The target was a Pseudomonadota NAD(P)H:quinone oxidoreductase: MKFIAYTSLLHADTSPLGLADEHIETEKMLADSGIVYTLLRNGWYSENYLASAPAALEHGVFIGAAGDGKIASATRADYAAAAARVISEAGHEGKVYELAGDSAWTLTQLAAELTKQSGKQVTYQNLSEADFAAALKSVGLPDGLADMLADSDVGASKGGLFDNSKTLSKLIGRPTTTLAESVSHLFNVNN

The starting antibody Fv, numbered sequentially along each chain, was: VH: QVQLVQSGSELKKPGASVKVSCKASGYTNPLHTINWVRQAPGQGLEWMGWIWALNGRPTYAQGFTGRFVFSLDTSVSTAYLQISSLKAEDTAVYYCARGRAKLDGRFVIPQAMAVWGQGTTVTVSS VL: DIQMTQSPSTLSASVGDRVTITCRASQSISDYLAWYQQKPGKAPKLLIYKASTLESGVPSRFSGSGSGTEFTLTISSLQPDDFATYYCQQYYPRRNTFGQGTKLEIK

Structure prediction before any mutation:
């Protein structure tokens, strides 16, 4: 039997993130299509915050609009392992999976972890949604992208990237990668 | 285009205080530092420190950690330099300066000082 | 603090000359170096940033080179408007430092 595994957004049906709107539209189209499908409602990638981590040692400050919102991120590899299980194993047809990391953290805790492991002070500067979007636009991001990133951070401040179900780790049969491990991997190229 | 307009020249006695303003006009952007630079008569440029426009956190160069205070009033896009207990050696032109903002992802990149105020002469004479 | 040392302190030259000013850092600053021109009674003007990138509106006779600890500013053919004092400045993260300046005088 053929079916589709669609990557959607964590808690898309109740999400405060504006990105959820497009995902809900697609989920509705799949539901109306008659095609057998599975929804992988992914939380955030840890890599979204860590891709520029070498720059953290040079700059000392990063910005956002997520306040004290808890983010239960996982690695791209963790989410890929879940997708592989869903595609290759029977029993996943018609399921909706809310996928997020086992541990949640704030952007302030990310700054603290980067400081701890690098020995150089890194701070998180929280901005209003409007100020964060304006800052991104001022350095040349397209208006739509800047607005989407600012909206997503505010959604995180409202709990939109938090989940404690442990569905991802259960599905892949192992713990997800923690923030501390992900930061350690960035600085531990020789260990 | 961003412009930095400073307050006018000041004549002060030793022991007094002075507060120099630096108002940003045109487009403003919180992603940079506002630098303060001193130039005594016949001397070179001396970096005094900066204040981080995002959060008002100052950093002072060595030798400027005592009588010198940087502050911001974001409601009027203005940075301030206050010098207390003025000495004759504080006689100088004081400049404010800033860079253009740039990011790498979410990380703020260091910038050269592309925009300068016109300078404020402070004269301390007994 | 990272110390910046310029040489020479004073340079005499004629219109049309090629001149070079050097700047040394006490530790590596990668390419986070800027050059400024200052005329008497005026604020400094940014000429070059990131060691070699020419600021918009600056004549192409100005150029910069170097990385790490050694940097140069070159003016390929001096014009009357170029007689001024020149400063290098490091802006490696967290602190800034100016060189002591080079006064370029007409011979």
């Amino acid at each position: 039997m053929k079916f589709i595994a669609y990557t959607s957004l964590l808690h898309a049906d109740t999400s405060p993130l504006g990105l959820a709107d497009e995902h809900i539209e697609t989920e509705k189209m799949l539901a109306d299509s008659g095609i057998v499908y599975t929804l992988l409602r992914n939380g955030w990638y840890s890599e979204n915050y860590l891709a520029s981590a070498p720059a953290a040692l040079e700059h000392g400050v990063f910005i956002g609009a997520a306040g004290d919102g808890k983010i239960a991120s996982a690695t791209r590899a963790d989410y890929a392992a879940a997708a592989a299980r869903v595609i290759s194993e029977a029993g996943h047809e018609g399921k909706v999976y809310e996928l997020a990391g086992d541990s949640a953290w704030t952007l302030t805790q990310l700054a603290a972890e980067l400081t701890k492991q690098s020995g150089k002070q890194v701070t998180y500067q929280n901005l209003s949604e409007a100020d964060f979007a304006a800052a991104l636009k001022s350095v040349g991001l397209p208006d739509g992208l800047a607005d989407m990133l600012a909206d997503s951070d505010v959604g995180a401040s409202k709990g939109g990237l938090f989940d404690n179900s442990k569905t991802l780790s259960k599905l892949i049969g192992r713990p997800t990668t923690t923030l501390a491990e992900s930061v350690s991997h960035l600085f531990n190229v020789n260990n | 285009q961003v412009q930095l307009v400073q307050s006018g020249s000041e004549l002060k006695k030793p022991g007094a205080s002075v507060k120099v303003s630096c108002k940003a006009s045109g487009y403003t952007n919180p992603l940079h530092t506002i630098n303060w630079v001193r130039q005594a008569p016949g001397q070179g440029l001396e970096w005094m420190g900066w204040i981080w426009a995002l959060n008002g956190r100052p950093t002072y160069a060595q030798g400027f950690t005592g009588r010198f205070v940087f502050s911001l009033d974001t409601s009027v896009s203005t940075a301030y330099l206050q010098i207390s207990s003025l000495k004759a050696e504080d006689t100088a032109v004081y400049y404010c300066a800033r860079g253009r903002a740039k990011l790498d992802g979410r990380f703020v990149i260091p910038q050269a000082m592309a925009v300068w105020g016109q300078g404020t002469t402070v004269t301390v004479s007994s | 603090d990272i110390q910046m040392t310029q040489s020479p302190s004073t340079l005499s030259a004629s219109v049309g000359d090629r001149v070079t000013i050097t700047c040394r850092a006490s530790q590596s600053i990668s390419d986070y170096l800027a050059w400024y021109q200052q005329k008497p009674g005026k604020a400094p003007k940014l000429l070059i940033y990131k060691a070699s990138t020419l600021e918009s509106g600056v004549p192409s006779r100005f150029s910069g080179s170097g990385s790490g600890t050694e940097f140069t500013l070159t003016i390929s053919s001096l014009q009357p408007d170029d007689f001024a004092t020149y400063y290098c400045q490091q802006y490696y993260p967290r602190r800034n430092t100016f060189g002591q300046g080079t006064k370029l005088e007409i011979k």

All structures and effects on binding are a prediction model's presumably reasonable estimates, and none was measured.

## Design 1

The first design combined VH N55->S in CDR-H2 with VH V108->R in CDR-H3. The asparagine had packed against and hydrogen-bonded to target Q125, while the valine's backbone had bonded to target H59 and V61.

The predicted effect was strongly negative, leaving the starting Fv as the incumbent. No reliable binding pose emerged. A long, charged arginine may have disturbed the close backbone pairing, although the shorter serine could also have contributed.

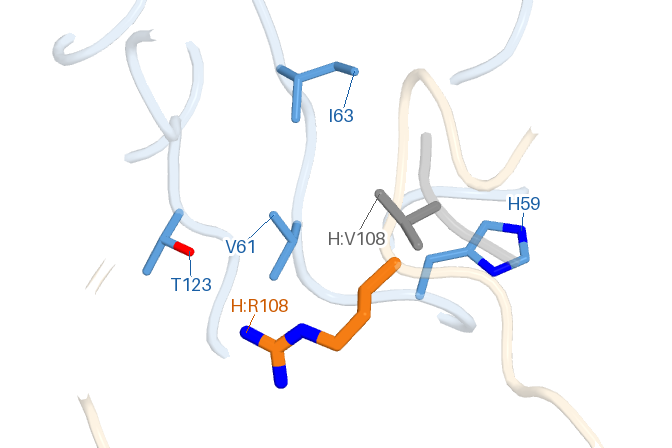
VH V108->R overlaid on the earlier pose, with the old side chain in gray, the new in orange, and target H59, V61, I63 and T123 in blue. Throughout, dashed lines are the polar contacts of just the one model drawn; a bond that most other predictions lack is treated as absent in the text.

## Design 2

VH L54->W was paired with VH R106->I. The leucine had rested on target L127. The arginine had packed against target Y49, formed a salt bridge with D153, and bonded to the I63 backbone through both its main chain and its side chain.

This design was far inferior by the score and could not be placed confidently. Isoleucine has neither the charge nor the side-chain hydrogen-bond donors of arginine, a plausible cause that was not separated from the tryptophan's added bulk.

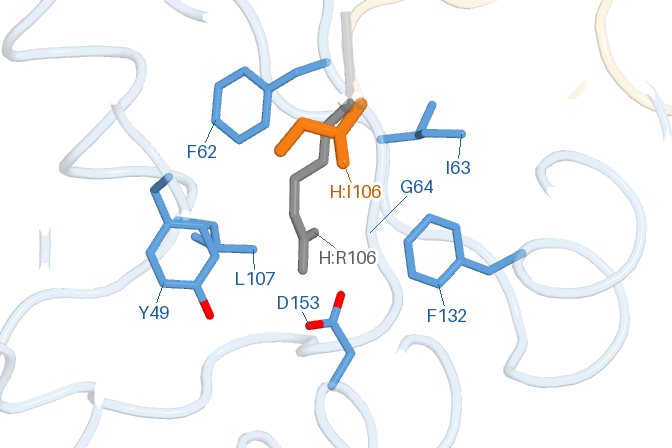
VH R106->I among target residues including Y49, I63 and D153.

## Design 3

Two CDR-H3 mutations came together, VH L103->F and VH P110->G. The leucine had occupied a hydrophobic patch formed by target I63, L136 and V139, and the proline had lain against target H59.

The pair had a large negative predicted effect, and the pose was uncertain. Phenylalanine may have been too large for the patch, or glycine may have loosened a loop that proline had restrained.

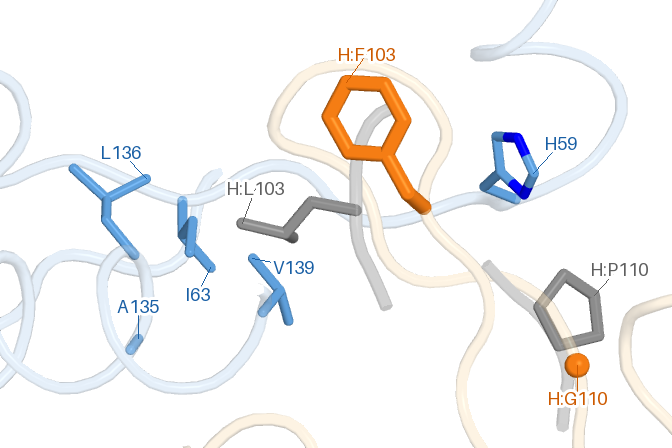
VH L103->F and P110->G superimposed on the earlier pose, with target H59, I63, L136 and V139.

## Design 4

This design carried VH Y27->R and VH R106->N. The CDR-H1 tyrosine had only grazed target A134 and S138, whereas the original arginine had engaged target Y49, I63 and D153.

By the score, the result was far inferior to the incumbent. No dependable complex was predicted. Short, neutral asparagine could not replace the salt bridge, which made it the likelier, though unproven, cause.

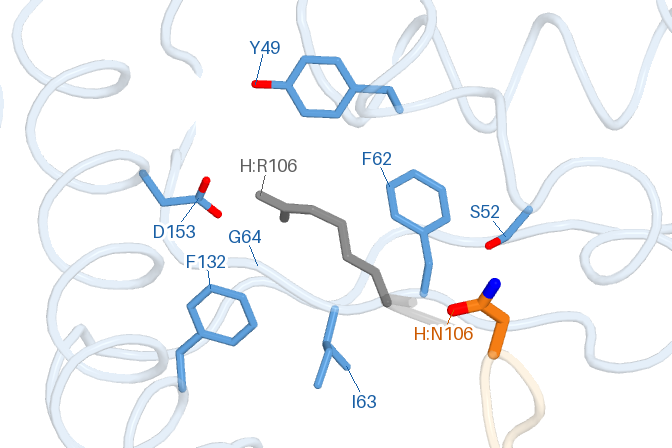
VH R106->N laid onto the earlier pose near target Y49, S52, I63 and D153.

## Design 5

Two aromatic residues were changed by VH W52->Y and VH F107->A. The tryptophan had contacted target V61, and the phenylalanine had sat among target S52, A56, H59 and F62.

The predicted effect was positive, and this design became the incumbent. The tyrosine retained target V61, while the alanine lay against target A55 and A56. VL R94 gained hydrogen bonds to the backbone of target L57 and E58. Smaller side chains may have let the Fv settle better against this helix, but neither mutation could be credited alone.

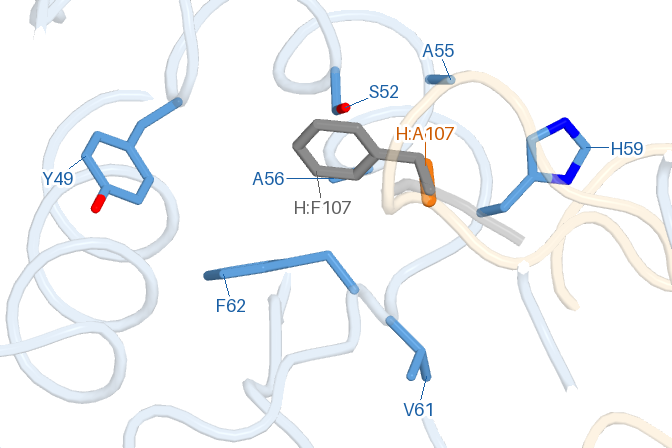
VH F107->A beside target S52, A55, A56, H59 and F62.

## Design 6

The single mutation VH Y52->K replaced the newly acquired ring that had packed against target V61.

It proved inferior by the score and was dropped. Lysine made no consistent target contact. In addition, VL P93 lost its packing against target E58, and VL R94 lost its two new hydrogen bonds. An aromatic face probably suited the nonpolar valine better than a flexible, charged chain, and may have helped to position VL.

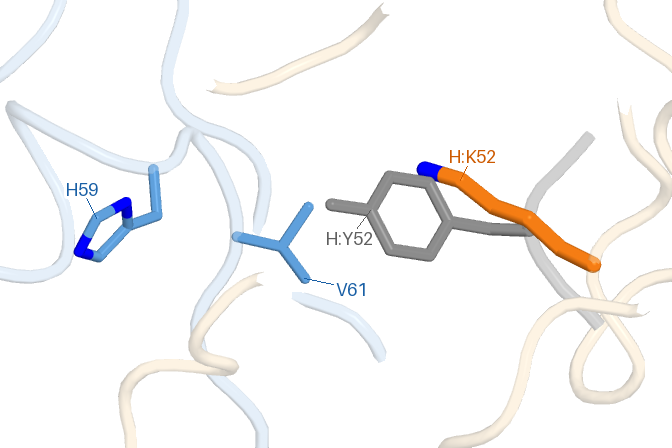
VH Y52->K with target H59 and V61.

## Design 7

VH Y52->G was combined with VH L103->F, altering the residues that had touched target V61 and the target patch of I63, L136 and V139, respectively.

A strongly negative predicted effect followed, with no trustworthy pose. Glycine removed the ring's packing surface entirely. The phenylalanine had now appeared in two poor designs, which suggested crowding, although it had not been isolated in either.

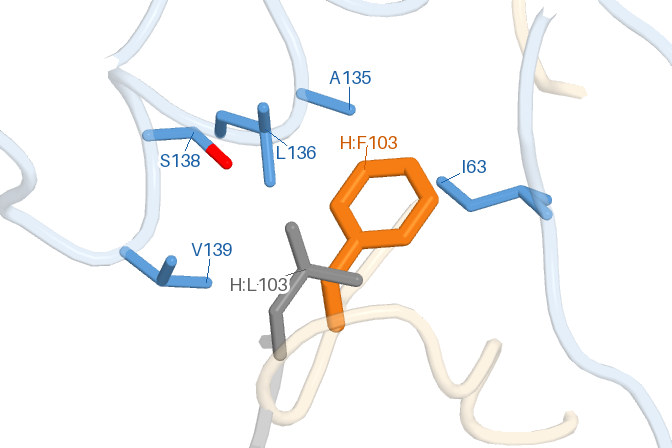
VH L103->F near target I63, A135, L136 and V139.

## Design 8

The mutations were VH Y52->I and VH R106->Q. In the incumbent, the tyrosine had covered target V61. The arginine had held target Y49, I63 and D153, and its backbone had also bonded to target S52.

The design was far inferior by the score, and its placement was unresolved. Glutamine can donate hydrogen bonds but carries no charge to pair with aspartate. Loss of the aromatic ring at VH 52 may have added to the cost.

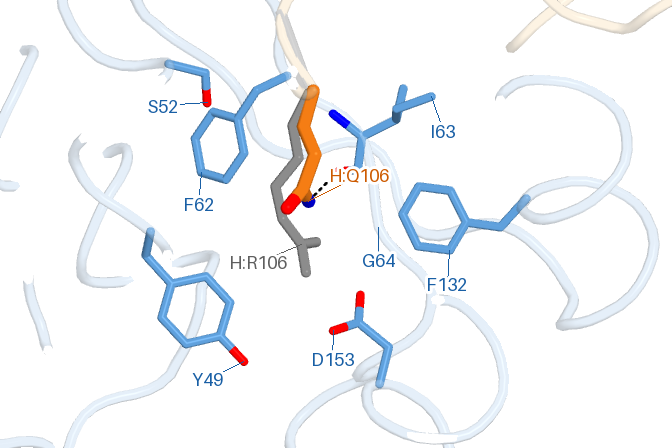
VH R106->Q with target Y49, S52, I63 and D153.

## Design 9

In CDR-L3, VL Y92->R replaced a tyrosine that had made only marginal contact with target E58 in the incumbent.

The predicted effect was negative, so the tyrosine stayed. Arginine likewise only brushed the glutamate and formed no salt bridge, despite their opposite charges. The contacts did not explain the decline.

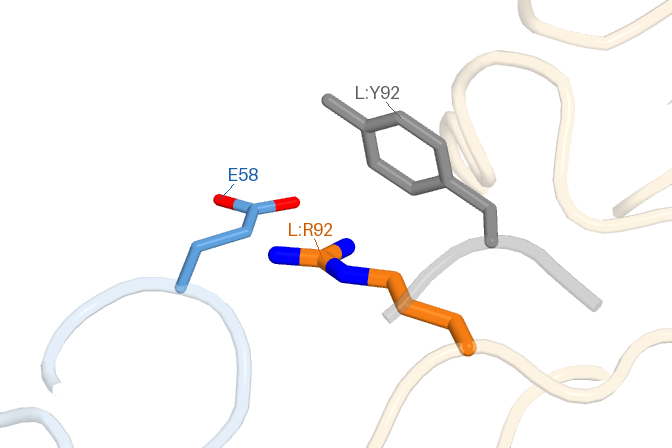
VL Y92->R next to target E58.

## Design 10

VH I109->T was accompanied by VL Y32->S in CDR-L1. The isoleucine had leaned on target H59, and the tyrosine had lightly touched target E58 and H59.

By the score, this combination was inferior to the incumbent. Threonine still reached the histidine, but serine had no stable partner. VL Y92 gained a hydrogen bond to target E58, while VL R94 lost one to that residue's backbone. The two smaller, polar side chains probably covered this helix end less well.

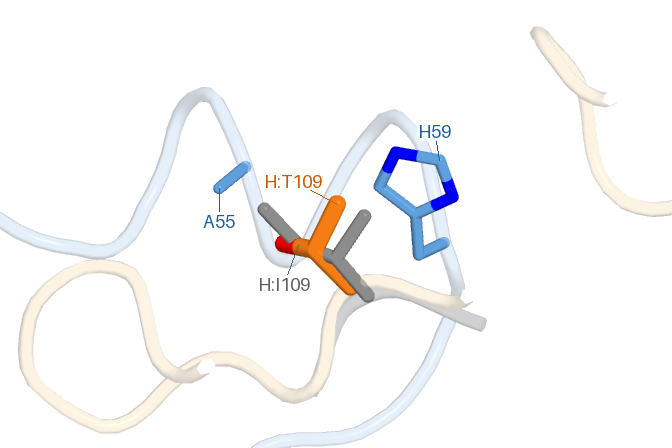
VH I109->T alongside target A55 and H59.

## Design 11

VH R106->A was tested alone, truncating the residue that had contacted target Y49, S52, I63 and D153.

Its predicted effect was negative and large, and no confident arrangement of the complex was found. Alanine can still make backbone hydrogen bonds, so the result pointed to the arginine side chain. Its reach, charge and hydrogen bonding were probably needed together, consistent with the designs carrying isoleucine, asparagine or glutamine here.

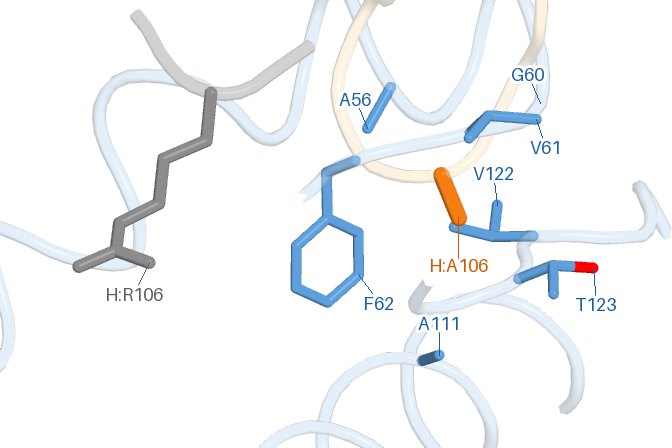
VH R106->A overlaid on the earlier pose, with target A56, G60, V61 and F62 among the residues drawn.

## Design 12

CDR-H2 received VH L54->T and VH R57->E. The leucine had packed against target Q125 and L127, while the arginine had only skimmed target Q121 and T123.

The design was superior by the score, and both mutations were carried forward. Threonine kept the contact with target L127 and hydrogen-bonded to Q125, and glutamate bonded to target T123. Elsewhere, VH Y52 reached target Q125, VH L103 reached target A135, and VL Y92 bonded to target E58. The new side chains seemed to complement the polar residues of this target strand, although their separate contributions were unknown.

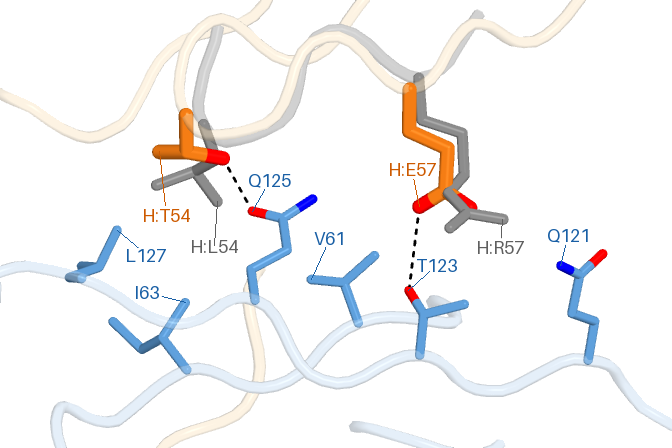
VH L54->T and R57->E facing target Q121, T123, Q125 and L127.

## Design 13

VL P93->T changed a CDR-L3 proline that had nestled against target E58 and H59, with a hydrogen bond from its backbone to the histidine.

The predicted effect was sharply negative, and the proline was retained. Threonine made no lasting contact. Neighboring VL R94 lost its bonds to the target L57 and E58 backbone and its packing against H59, although VH L31 gained contact with target I63. Proline's rigid ring had probably held the loop in a shape that presented both VL residues to the target.

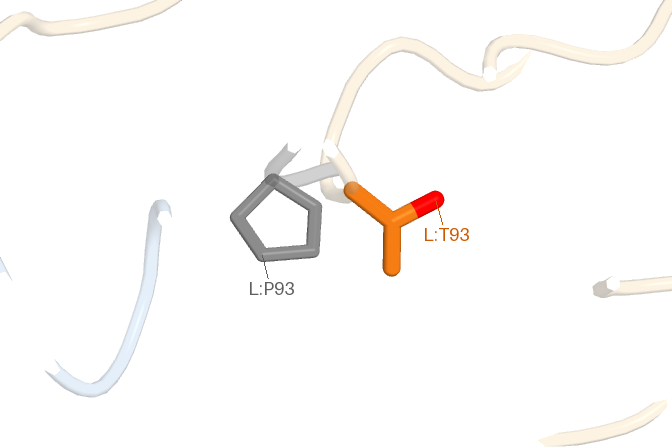
VL P93->T, with the old binder laid onto the new pose and no target residue close enough to draw.

## Design 14

VH L31->D was introduced with VH P110->N. The CDR-H1 leucine had rested on target A135, and the proline had made slight contact with target H59.

The incumbent was far superior by the score, and the variant lacked a reliable pose. Aspartate may have been costly to bury against a nonpolar surface. Alternatively, CDR-H3 may have depended on the proline for its shape, which would also fit design 3.

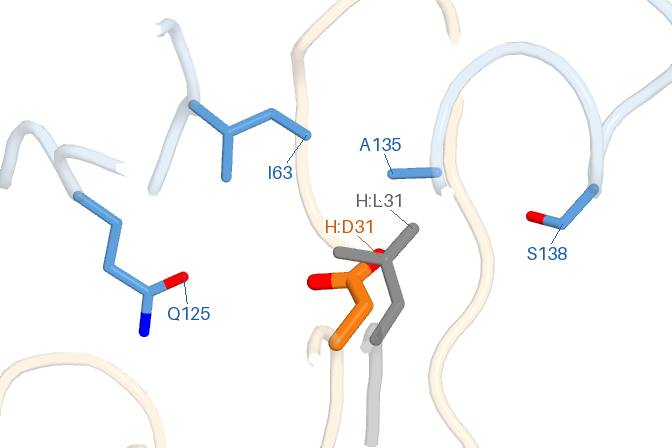
VH L31->D near target I63, Q125, A135 and S138.

## Design 15

This design joined VH A107->L to VL R94->Y. The alanine had fitted against target A55 and A56. The arginine had bonded to the backbone of target L57, E58 and Q121 and had lain against H59.

Together they had a strongly negative predicted effect, leaving the pose undetermined and the incumbent unchanged. Tyrosine probably could not bridge several backbone carbonyls as arginine had. Leucine may also have crowded the helix, although the starting Fv had accommodated phenylalanine there.

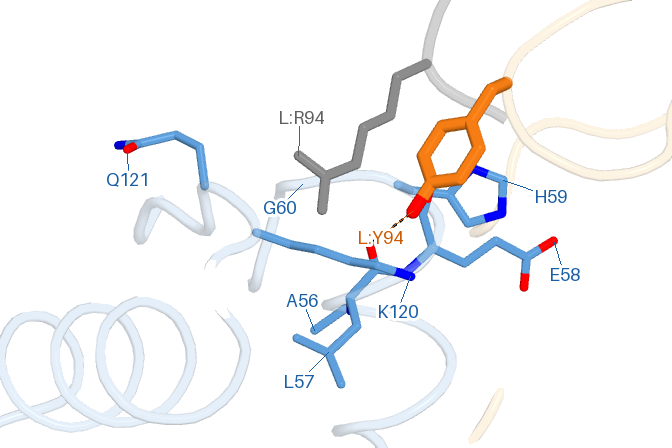
VL R94->Y with target L57, E58, H59 and Q121.

## Design 16

In CDR-H1, VH P30->I replaced a proline that had contacted target D131 and A134.

This mutation was superior by the score and was kept. Isoleucine packed against target L127 and D131. VH E57 gained a hydrogen bond to target Q125, and VH V108 gained contact with target I63. The branched hydrophobic side chain probably offered the target leucine a better partner, and may have adjusted the seating of the neighboring loops.

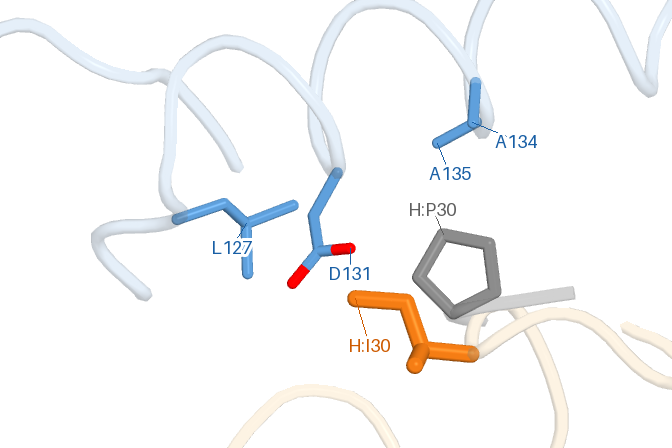
VH P30->I beside target L127, D131, A134 and A135.

## Final design and target preferences

Design 16 was the best overall and far superior to the start by the score, with a confidently predicted interface. It carried P30->I, W52->Y, L54->T, R57->E and F107->A, all in VH.

Its sequence was: VH: QVQLVQSGSELKKPGASVKVSCKASGYTNILHTINWVRQAPGQGLEWMGWIYATNGEPTYAQGFTGRFVFSLDTSVSTAYLQISSLKAEDTAVYYCARGRAKLDGRAVIPQAMAVWGQGTTVTVSS VL: DIQMTQSPSTLSASVGDRVTITCRASQSISDYLAWYQQKPGKAPKLLIYKASTLESGVPSRFSGSGSGTEFTLTISSLQPDDFATYYCQQYYPRRNTFGQGTKLEIK

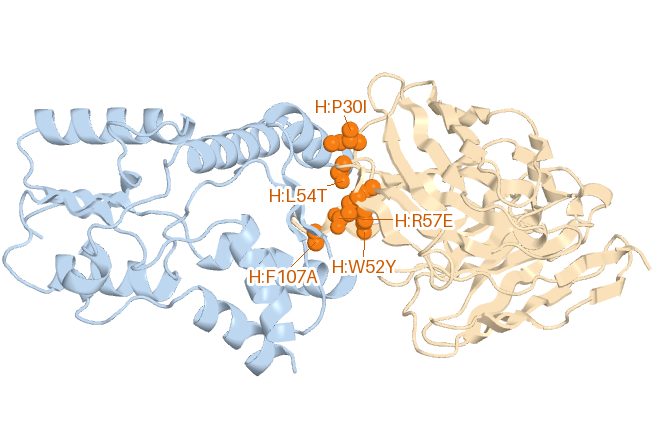
The final complex, with the target in pale blue, the Fv in pale orange, and side chains that differ from the start as orange spheres.

The predictions favored a CDR-H3 whose backbone paired with target V61 and I63, anchored by VH R106 at target D153. Around it they favored nonpolar packing: VH L103 on target I63, L136 and V139, VH I30 on target L127, VH L31 on target A135, and an aromatic VH 52 on target V61. A small VH 107 suited target A55 and A56, and polar VH T54, N55 and E57 suited the strand around target Q125. VH I109 and VL Y32, Y92, P93 and R94 enclosed the helix end at target E58 and H59, where the proline appeared to supply shape and the arginine donated bonds to the target backbone.

Single mutations argued most strongly against truncating VH R106 or exchanging VL P93 for threonine, and also against lysine at VH 52 and arginine at VL 92. Paired mutations argued less directly against extra bulk at VH 103, charge at VH 31 or 108, and the loss of VH P110 or VL R94.